# Mutational analysis of a minibinder against a NifU N-terminal domain protein

A lone tyrosine is the only aromatic residue in an otherwise aliphatic, polar and charged site on the target, the NIF system FeS cluster assembly NifU N-terminal domain-containing protein from Candidatus Shapirobacteria. We compare variants of a 63-residue minibinder directed at this site. All structures and binding outcomes described here are computed predictions, not measurements.

Target sequence: MDDIYKEIILEHYQNPNHRGKIEAERNVGNANKRSSNVSLRSKVYVAGEVNMTCGDSLKIFAKIINDKIVDAKFEGGGCAISMAAVDMLLDKVIGMKLSDVKKMSGAEIEKMMGVELTPSRKKCAYLGLEVLKKL

Starting binder sequence: PSRAEKIAAFANSLPPRDREKFARAVREQPPSVDGFLDLLELFQRNGATPEKQRLWFRRYFRN

Structure prediction before any mutation:
């Protein structure tokens, strides 16, 4: 029973669902049609953070339509906890409004992970939410 | 604990056959070993048994 969260964490670290990037090229249209320059940037958002203390880095790509996150990917490196946590977080926030995600707290990250975290590991686990709040 | 101490402690918790597999992973997949041991430390603080830790090791490093 307690091991289900540990297995989920390990699976998200080993086989992440959301590692990668979202390309903005779909917003560019045909190269031969110059009328495609109107409103090309509104749907894919990118934000990042570097935690110089622990060396973690993270970048999140989010496709957002009418304040709803419809797809999200991440790139980065760092401790296993931060990488597992961001992959789990992206599973959770796809389908949510960005405005609601910005109201989420670290307590919701801790509940999502289902294990007790030391203070130092909380900083790693929170990184993805901090980046999402910058979008 | 140092990286070497973490590696030694986990290796000592394994049966001899699994120790050889772990030693190979340490040589061939250092970042994967580091990430796995980091998660194991978290799991140990959260009650993971040695038997479960061995099971997760075998699944994580399937060679």
């Amino acid at each position: 029973m307690d091991d289900i969260y540990k297995e989920i964490i390990l699976e998200h670290y080993q086989n992440p669902n959301h590692r990668g990037k979202i390309e903005a090229e779909r917003n560019v249209g045909n190269a031969n049609k110059r009328s495609s320059n109107v409103s090309l940037r509104s749907k894919v958002y990118v934000a990042g953070e570097v935690n110089m203390t622990c060396g973690d880095s993270l970048k999140i790509f989010a496709k957002i339509i009418n304040d709803k996150i419809v797809d999200a990917k991440f790139e980065g490196g760092g401790c296993a906890i931060s990488m597992a946590a961001v992959d789990m977080l992206l599973d959770k926030v796809i389908g949510m409004k960005l405005s609601d995600v910005k109201k989420m707290s670290g307590a919701e990250i801790e509940k999502m992970m289902g294990v007790e975290l030391t203070p130092s590991r909380k900083k790693c686990a929170y990184l993805g939410l901090e980046v999402l709040k910058k979008l | 604990p140092s990286r070497a101490e973490k590696i030694a402690a986990f290796a000592n918790s394994l049966p001899p056959r699994d120790r050889e597999k772990f030693a190979r992973a340490v040589r061939e997949q250092p970042p994967s070993v580091d990430g796995f041991l980091d998660l194991l430390e978290l799991f140990q603080r959260n009650g993971a048994t040695p038997e479960k830790q061995r099971l997760w090791f075998r699944r994580y490093f399937r060679n």

In the starting model, the target's tyrosine, Tyr13, joins Leu10, Ala80 and Ile81 around Leu39 of the binder's third helix. From the same helix, Leu42 meets target Ile81, Val115 and Leu117, while Asp38 and Glu41 form salt bridges with target Arg121. The binder's fourth helix lays Lys52, Trp56 and Tyr60 along the target's helical stretch from Asp3 to Gln14.

Each step is compared with the parent sequence, meaning the best design up to that point. All mutations are in the binder.

## Step 1: F43L

F43L is predicted to render the binder far less potent at binding the target. Phe43, in the third helix, rests against target Lys6 and Ile9, whereas the leucine variant cannot be placed reliably on the target. Leucine is hydrophobic but smaller and branched, which suggests that the ring's size or flatness matters. Phe43 stays.

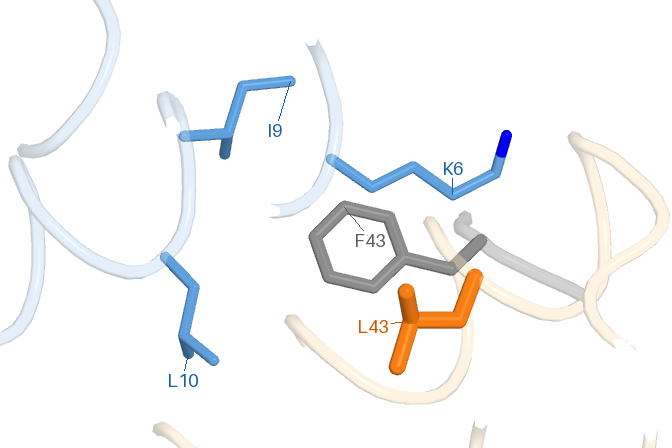
F43L is overlaid on the parent's pose near target Lys6, Ile9 and Leu10, with the old side chain gray, the new one orange and target residues blue. Here and below, any dashes link polar atoms that lie close in one sampled model; the text follows the consensus of the predictions, so the two can differ.

## Step 2: F43Q

With F43Q, the binder is expected to bind much less tightly. No dependable complex emerges, and the mutation is dropped. A polar amide is probably a poor substitute for a ring that lies against target Ile9 and the long side chain of Lys6.

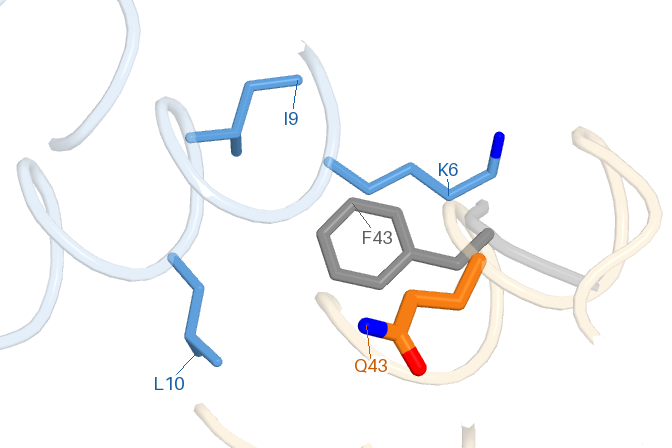
F43Q is superimposed on the parent's pose beside target Lys6, Ile9 and Leu10.

## Step 3: N46K

N46K, compared with the parent sequence, is predicted to reduce affinity sharply. Asn46, late in the third helix, hydrogen-bonds through its backbone to target Lys6. It also nestles against the target loop at Val115 and Glu116, bonding to the Glu116 backbone. The variant's binding mode is uncertain, but lysine may be too long for this arrangement and would bring a like charge near Lys6. Asn46 is retained.

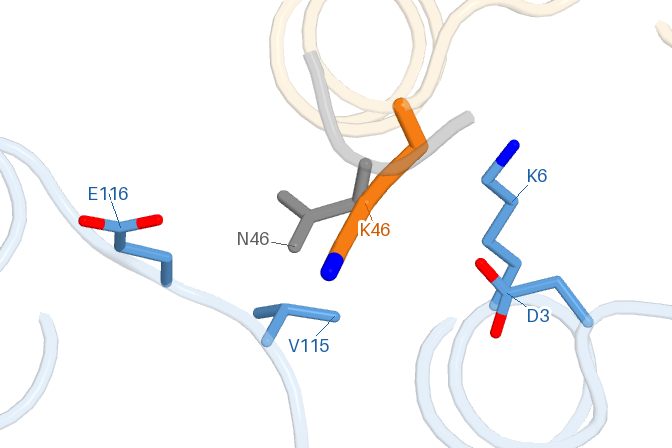
N46K is shown with target Asp3, Lys6, Val115 and Glu116.

## Step 4: S13I

Within the binder, the S13I change increases predicted affinity for the target. Position 13 lies in the first helix, where neither serine nor isoleucine makes a persistent target contact. The contacts do not explain the gain, although an effect on the binder's own fold is possible. S13I is carried forward.

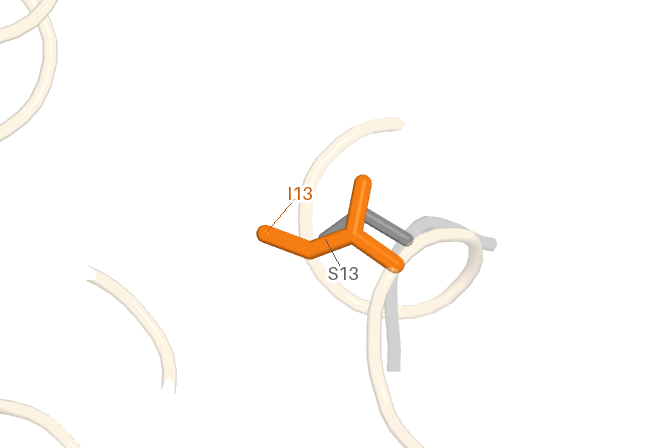
S13I is shown with no target residue close enough to be drawn.

## Step 5: Y60F

In our computations, Y60F is predicted to strengthen binding. Both rings, projecting from the fourth helix, lie against target Leu10, Tyr13 and Gln14, and the backbone hydrogen bond to Gln14 persists. The contacts therefore offer no direct explanation. Removing a hydroxyl with no evident partner on the target may lower the cost of shedding water. Y60F joins S13I in the parent sequence.

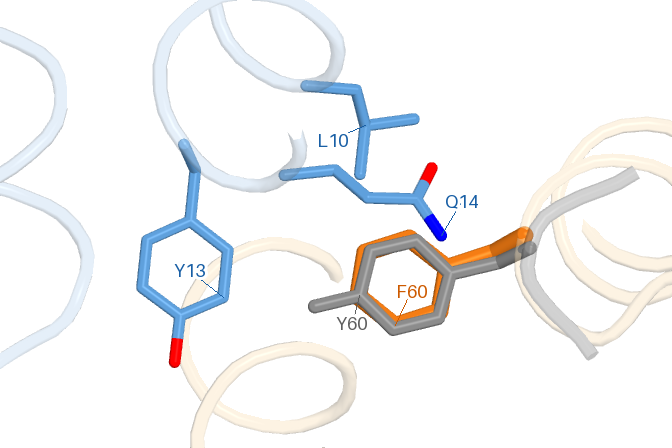
Y60F is shown with target Leu10, Tyr13 and Gln14.

## Step 6: N46S and A48L

We would call N46S with A48L a heavy loss for predicted binding. In the parent, Asn46 links target Lys6 to the Val115 and Glu116 loop, and Ala48, in the loop after the third helix, also touches Lys6. The variant finds no trustworthy placement. Serine may be too short or leucine too bulky, but their effects cannot be separated, and neither is kept.

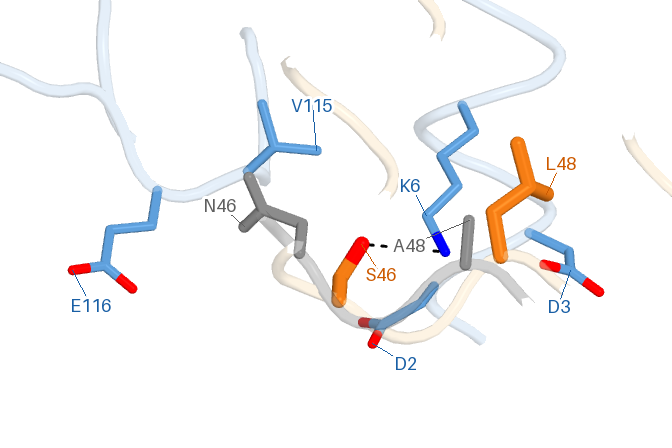
N46S and A48L are shown with target Asp2, Asp3, Lys6, Val115 and Glu116.

## Step 7: R45V

R45V renders the modelled binder neither appreciably more nor less potent. Arg45, in the third helix, leans on target Thr118, while the shorter valine has no lasting contact with the target. The Thr118 contact thus appears to contribute little. With no clear gain, the parent keeps Arg45.

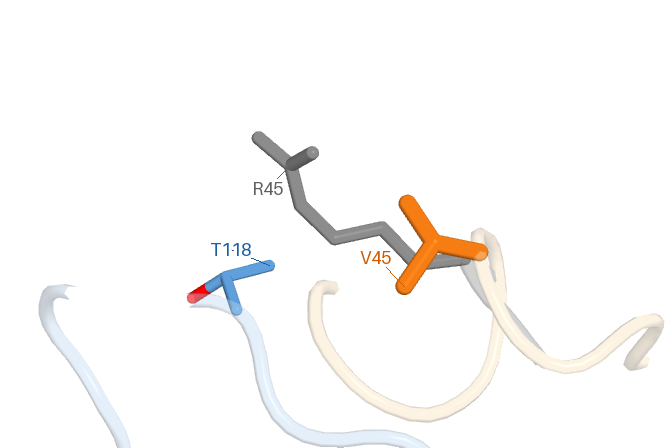
R45V is shown beside target Thr118.

## Step 8: F43Y

With F43Y, the binder is expected to bind far less tightly. In the current parent, Phe43 sits against target Lys6, Ile9 and Leu10, and the tyrosine variant yields no well-defined complex. Aromaticity alone is evidently insufficient: the added hydroxyl may lack room or a hydrogen-bond partner in this largely nonpolar patch. The parent is unchanged.

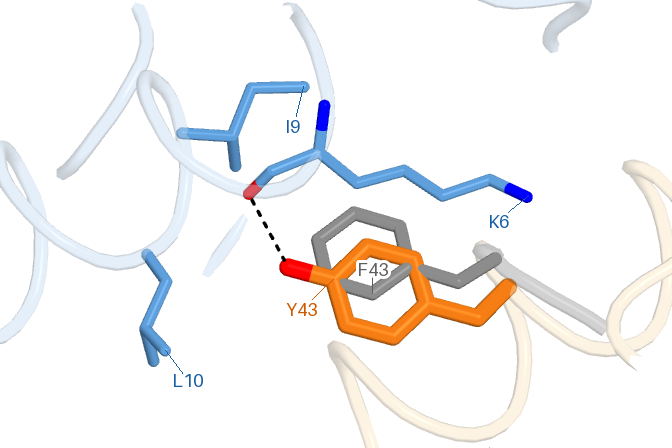
F43Y is shown with target Lys6, Ile9 and Leu10.

## Step 9: P31G and F60S

P31G with F60S, compared with the parent sequence, is predicted to enhance affinity. Position 31, in the third helix, only grazes target Tyr13 as either proline or glycine. At position 60, serine gives up the ring's packing against target Leu10, Tyr13 and Gln14 and makes a hydrogen bond to Gln14.

A small polar residue may suit this end of the site, or replacing proline may let the third helix settle differently. Neither mutation can be credited alone. Both are carried forward, so the parent now contains Ile13, Gly31 and Ser60.

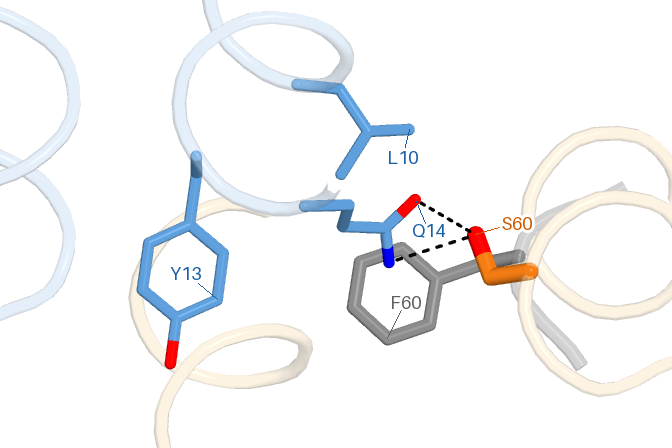
F60S is shown with target Leu10, Tyr13 and Gln14.

## Step 10: W56F and S60F

Within the binder, the combined W56F and S60F change greatly decreases predicted affinity. Trp56, in the fourth helix, spans target Asp3, Lys6, Glu7 and Leu10 and hydrogen-bonds to Glu7, whereas Phe56 reaches only Leu10. Phe60 recovers its earlier contacts with target Leu10, Tyr13 and Gln14.

Elsewhere, binder Phe36 loses target Leu10, and binder Leu39 loses target Ile9 and Ile81. Binder Asp38 gains contact with target Cys79 and a hydrogen bond to the Ala80 backbone, and binder Arg59 pairs with target Glu7. These additions apparently fail to offset the lost packing. Neither mutation is kept.

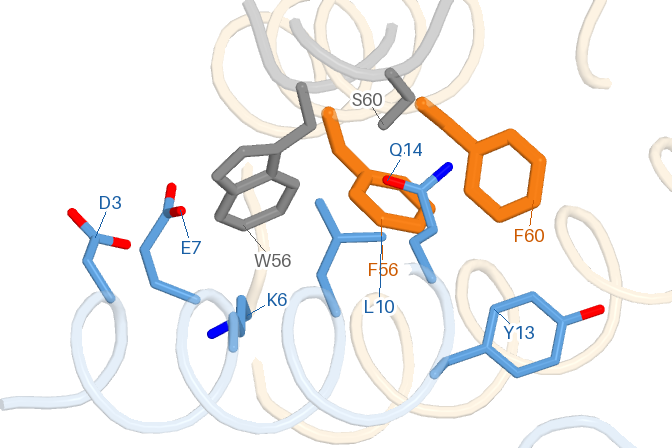
W56F and S60F are shown with target Asp3, Lys6, Glu7, Leu10, Tyr13 and Gln14.

## Step 11: G35D and T49S

In our computations, G35D with T49S is predicted to weaken binding substantially. Gly35, in the third helix, only brushes target Tyr13 and Ala80, while aspartate presses against both and hydrogen-bonds to Tyr13. However, binder Phe36 parts from target Leu10, and binder Leu39 from target Ile9. Loop position 49 has no stable target contact before or after.

A carboxylate in this narrow space may disturb the neighbouring hydrophobic packing, although a contribution from T49S cannot be excluded. Both mutations are discarded.

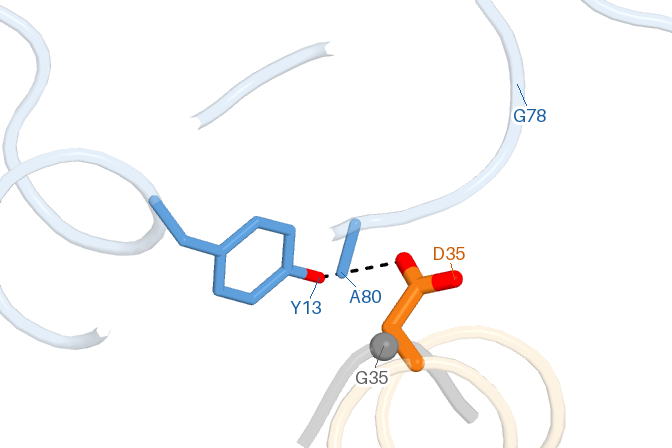
G35D is shown with target Tyr13, Gly78 and Ala80.

## Step 12: P50I

We would call P50I roughly neutral for predicted binding. Neither residue, at the start of the fourth helix, holds a consistent contact with the target, which fits the lack of effect. Pro50 remains in the parent sequence.

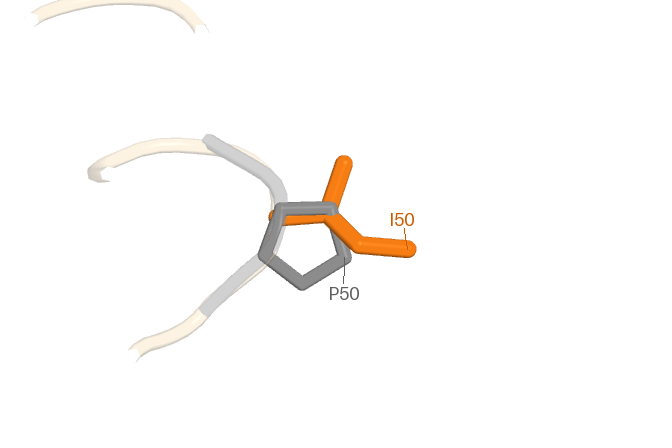
P50I is shown without target residues, none being near enough to draw.

## Step 13: N46D

N46D is predicted to render the binder far less potent. Aspartate keeps the hydrogen bond to the target's Glu116 backbone and the contact with Val115, and it lies against Lys6 in a new salt bridge. Packing against Glu116 and the backbone hydrogen bond to Lys6 disappear, as does the salt bridge between binder Lys52 and target Glu7.

Aspartate has nearly the shape of asparagine, but it is charged and its side chain cannot ordinarily donate a hydrogen bond. The new ion pair probably does not repay the loss of the neutral amide. Asn46 stays.

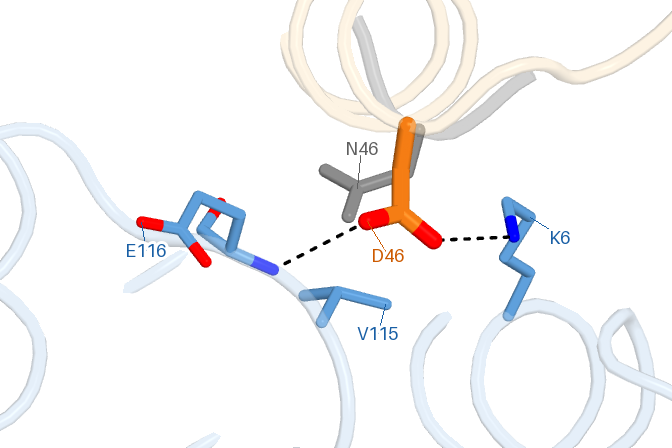
N46D is shown with target Lys6, Val115 and Glu116.

## Step 14: F43I and N46D

With F43I and N46D together, the binder is expected to bind much less tightly. The pair removes both the ring that covers target Lys6, Ile9 and Leu10 and the amide beside target Glu116, and the resulting complex is too uncertain to interpret. Since N46D is highly unfavorable by itself, the share due to isoleucine is unknown. Neither is adopted.

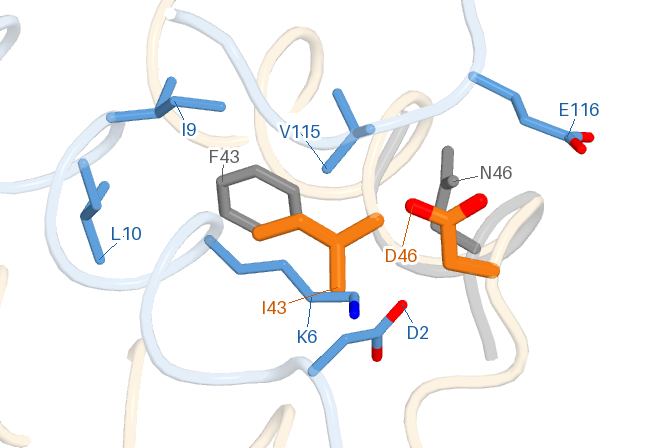
F43I and N46D are overlaid on the parent's pose with target Asp2, Lys6, Ile9, Leu10, Val115 and Glu116.

## Step 15: N46Q

N46Q, compared with the parent sequence, is predicted to reduce affinity greatly. Glutamine still touches target Glu116 and bonds to its backbone, but no longer engages Lys6 or Val115. Binder Leu42 also loses target Val115 and Leu117, and binder Ala48 loses target Lys6. The extra methylene plausibly pushes this part of the binder away, implying that length matters as well as the amide. The mutation is dropped.

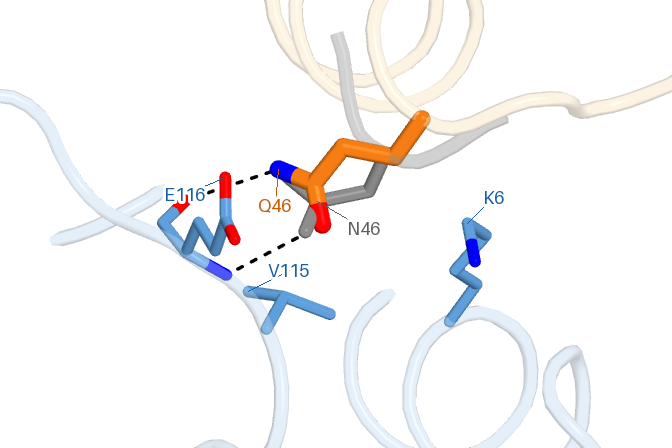
N46Q is shown beside target Lys6, Val115 and Glu116.

## Step 16: W56F

Within the binder, the W56F change sharply decreases computed affinity. Phenylalanine reaches target Lys6 and Leu10, but loses tryptophan's contacts with Asp3 and Glu7, including the hydrogen bond. Binder Phe36 again leaves target Leu10, and binder Lys52 no longer pairs with target Glu7.

W56F is thus sufficient for a large loss like that in step 10. The indole probably suits this surface because it combines a broad face with an NH donor for Glu7. Trp56 is retained.

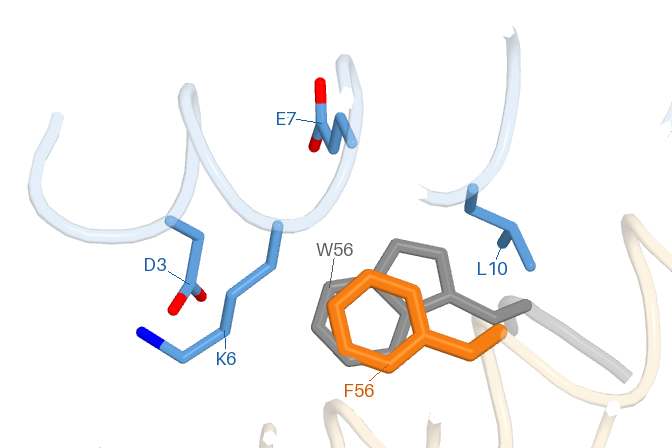
W56F is shown with target Asp3, Lys6, Glu7 and Leu10.

## Step 17: F36I

In our computations, F36I is predicted to weaken binding, though less severely than W56F. Phe36, in the third helix, contacts target Leu10, whereas isoleucine meets Tyr13 and Gln14 instead. Target Arg121 gains a backbone hydrogen bond from binder Asp38 and contact with binder Leu42, but also comes close to binder Arg45. Reduced coverage of Leu10 and repulsion between the arginines may both contribute. Phe36 stays.

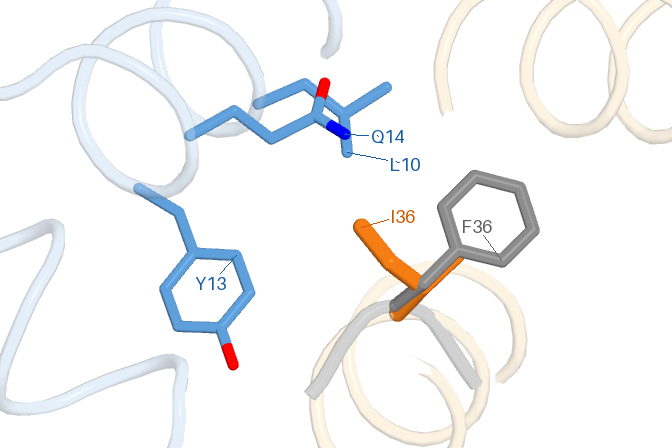
F36I is shown with target Leu10, Tyr13 and Gln14.

## Step 18: F43K

We would call F43K a major loss for predicted binding. The variant has no reliable orientation on the target. Lysine would replace the ring against target Ile9 and Leu10 with a flexible chain and put a positive charge beside target Lys6, both of which are likely to be unfavorable. The parent is unchanged.

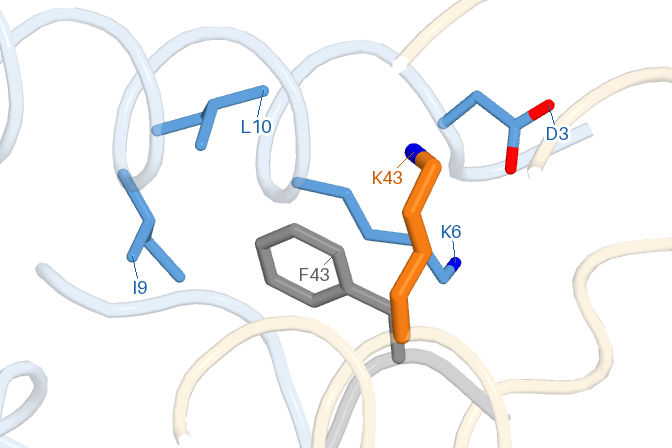
F43K is superimposed on the parent's pose with target Asp3, Lys6, Ile9 and Leu10.

## Step 19: F43L

F43L, now made in the parent carrying Ile13, Gly31 and Ser60, is predicted to render the binder far less potent. As in step 1, no convincing complex is obtained once leucine replaces the ring, which here covers target Lys6, Ile9 and Leu10. The intervening mutations do not appear to relax the preference for phenylalanine, and Phe43 is kept.

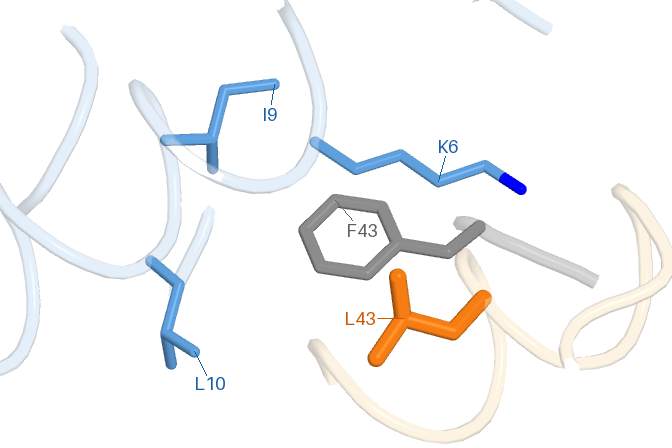
F43L is shown with target Lys6, Ile9 and Leu10.

## Final design and site preferences

The best design overall is the parent sequence from step 9, which differs from the start by S13I, P31G and Y60S. It is predicted to bind far better than the starting design, and its interface is modelled with confidence.

Final binder sequence: PSRAEKIAAFANILPPRDREKFARAVREQPGSVDGFLDLLELFQRNGATPEKQRLWFRRSFRN

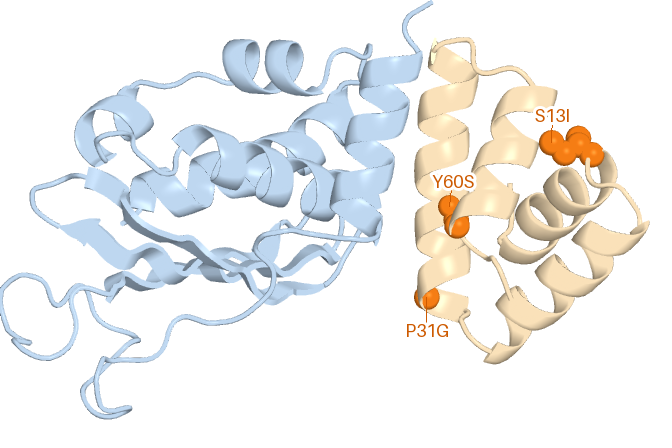
The whole final complex is shown with the target pale blue, the binder pale orange and the side chains that differ from the start as orange spheres.

The predictions favor a binder that covers target Lys6, Ile9 and Leu10 with closely fitted nonpolar side chains. Binder position 43 favors phenylalanine over leucine, tyrosine, glutamine and lysine. Position 56 favors tryptophan, which also bonds to target Glu7, and position 36 favors phenylalanine over isoleucine. At the target's Val115 and Glu116 loop, position 46 favors the short, neutral amide of asparagine.

Binder Leu39 and Leu42 extend the hydrophobic surface toward target Ile81. Around them, binder Asp38 and Glu41 pair with target Arg121, and binder Lys52 with target Glu7. These positions are not varied, so their roles rest on modelled contacts alone. Positions 45 and 50 tolerate the mutations tried, and Ile13 helps without a steady target contact. Position 60 needs no ring, at least when serine is accompanied by Gly31.

The predictions argue against reshaping Phe43, shrinking Trp56, and lengthening or charging Asn46. More tentatively, since the evidence comes from paired mutations, they favor keeping Gly35 and Ala48 small. Across the site, they favor preserving the packing around target Lys6, Ile9, Leu10 and Val115 over adding a hydrogen bond or salt bridge at its expense.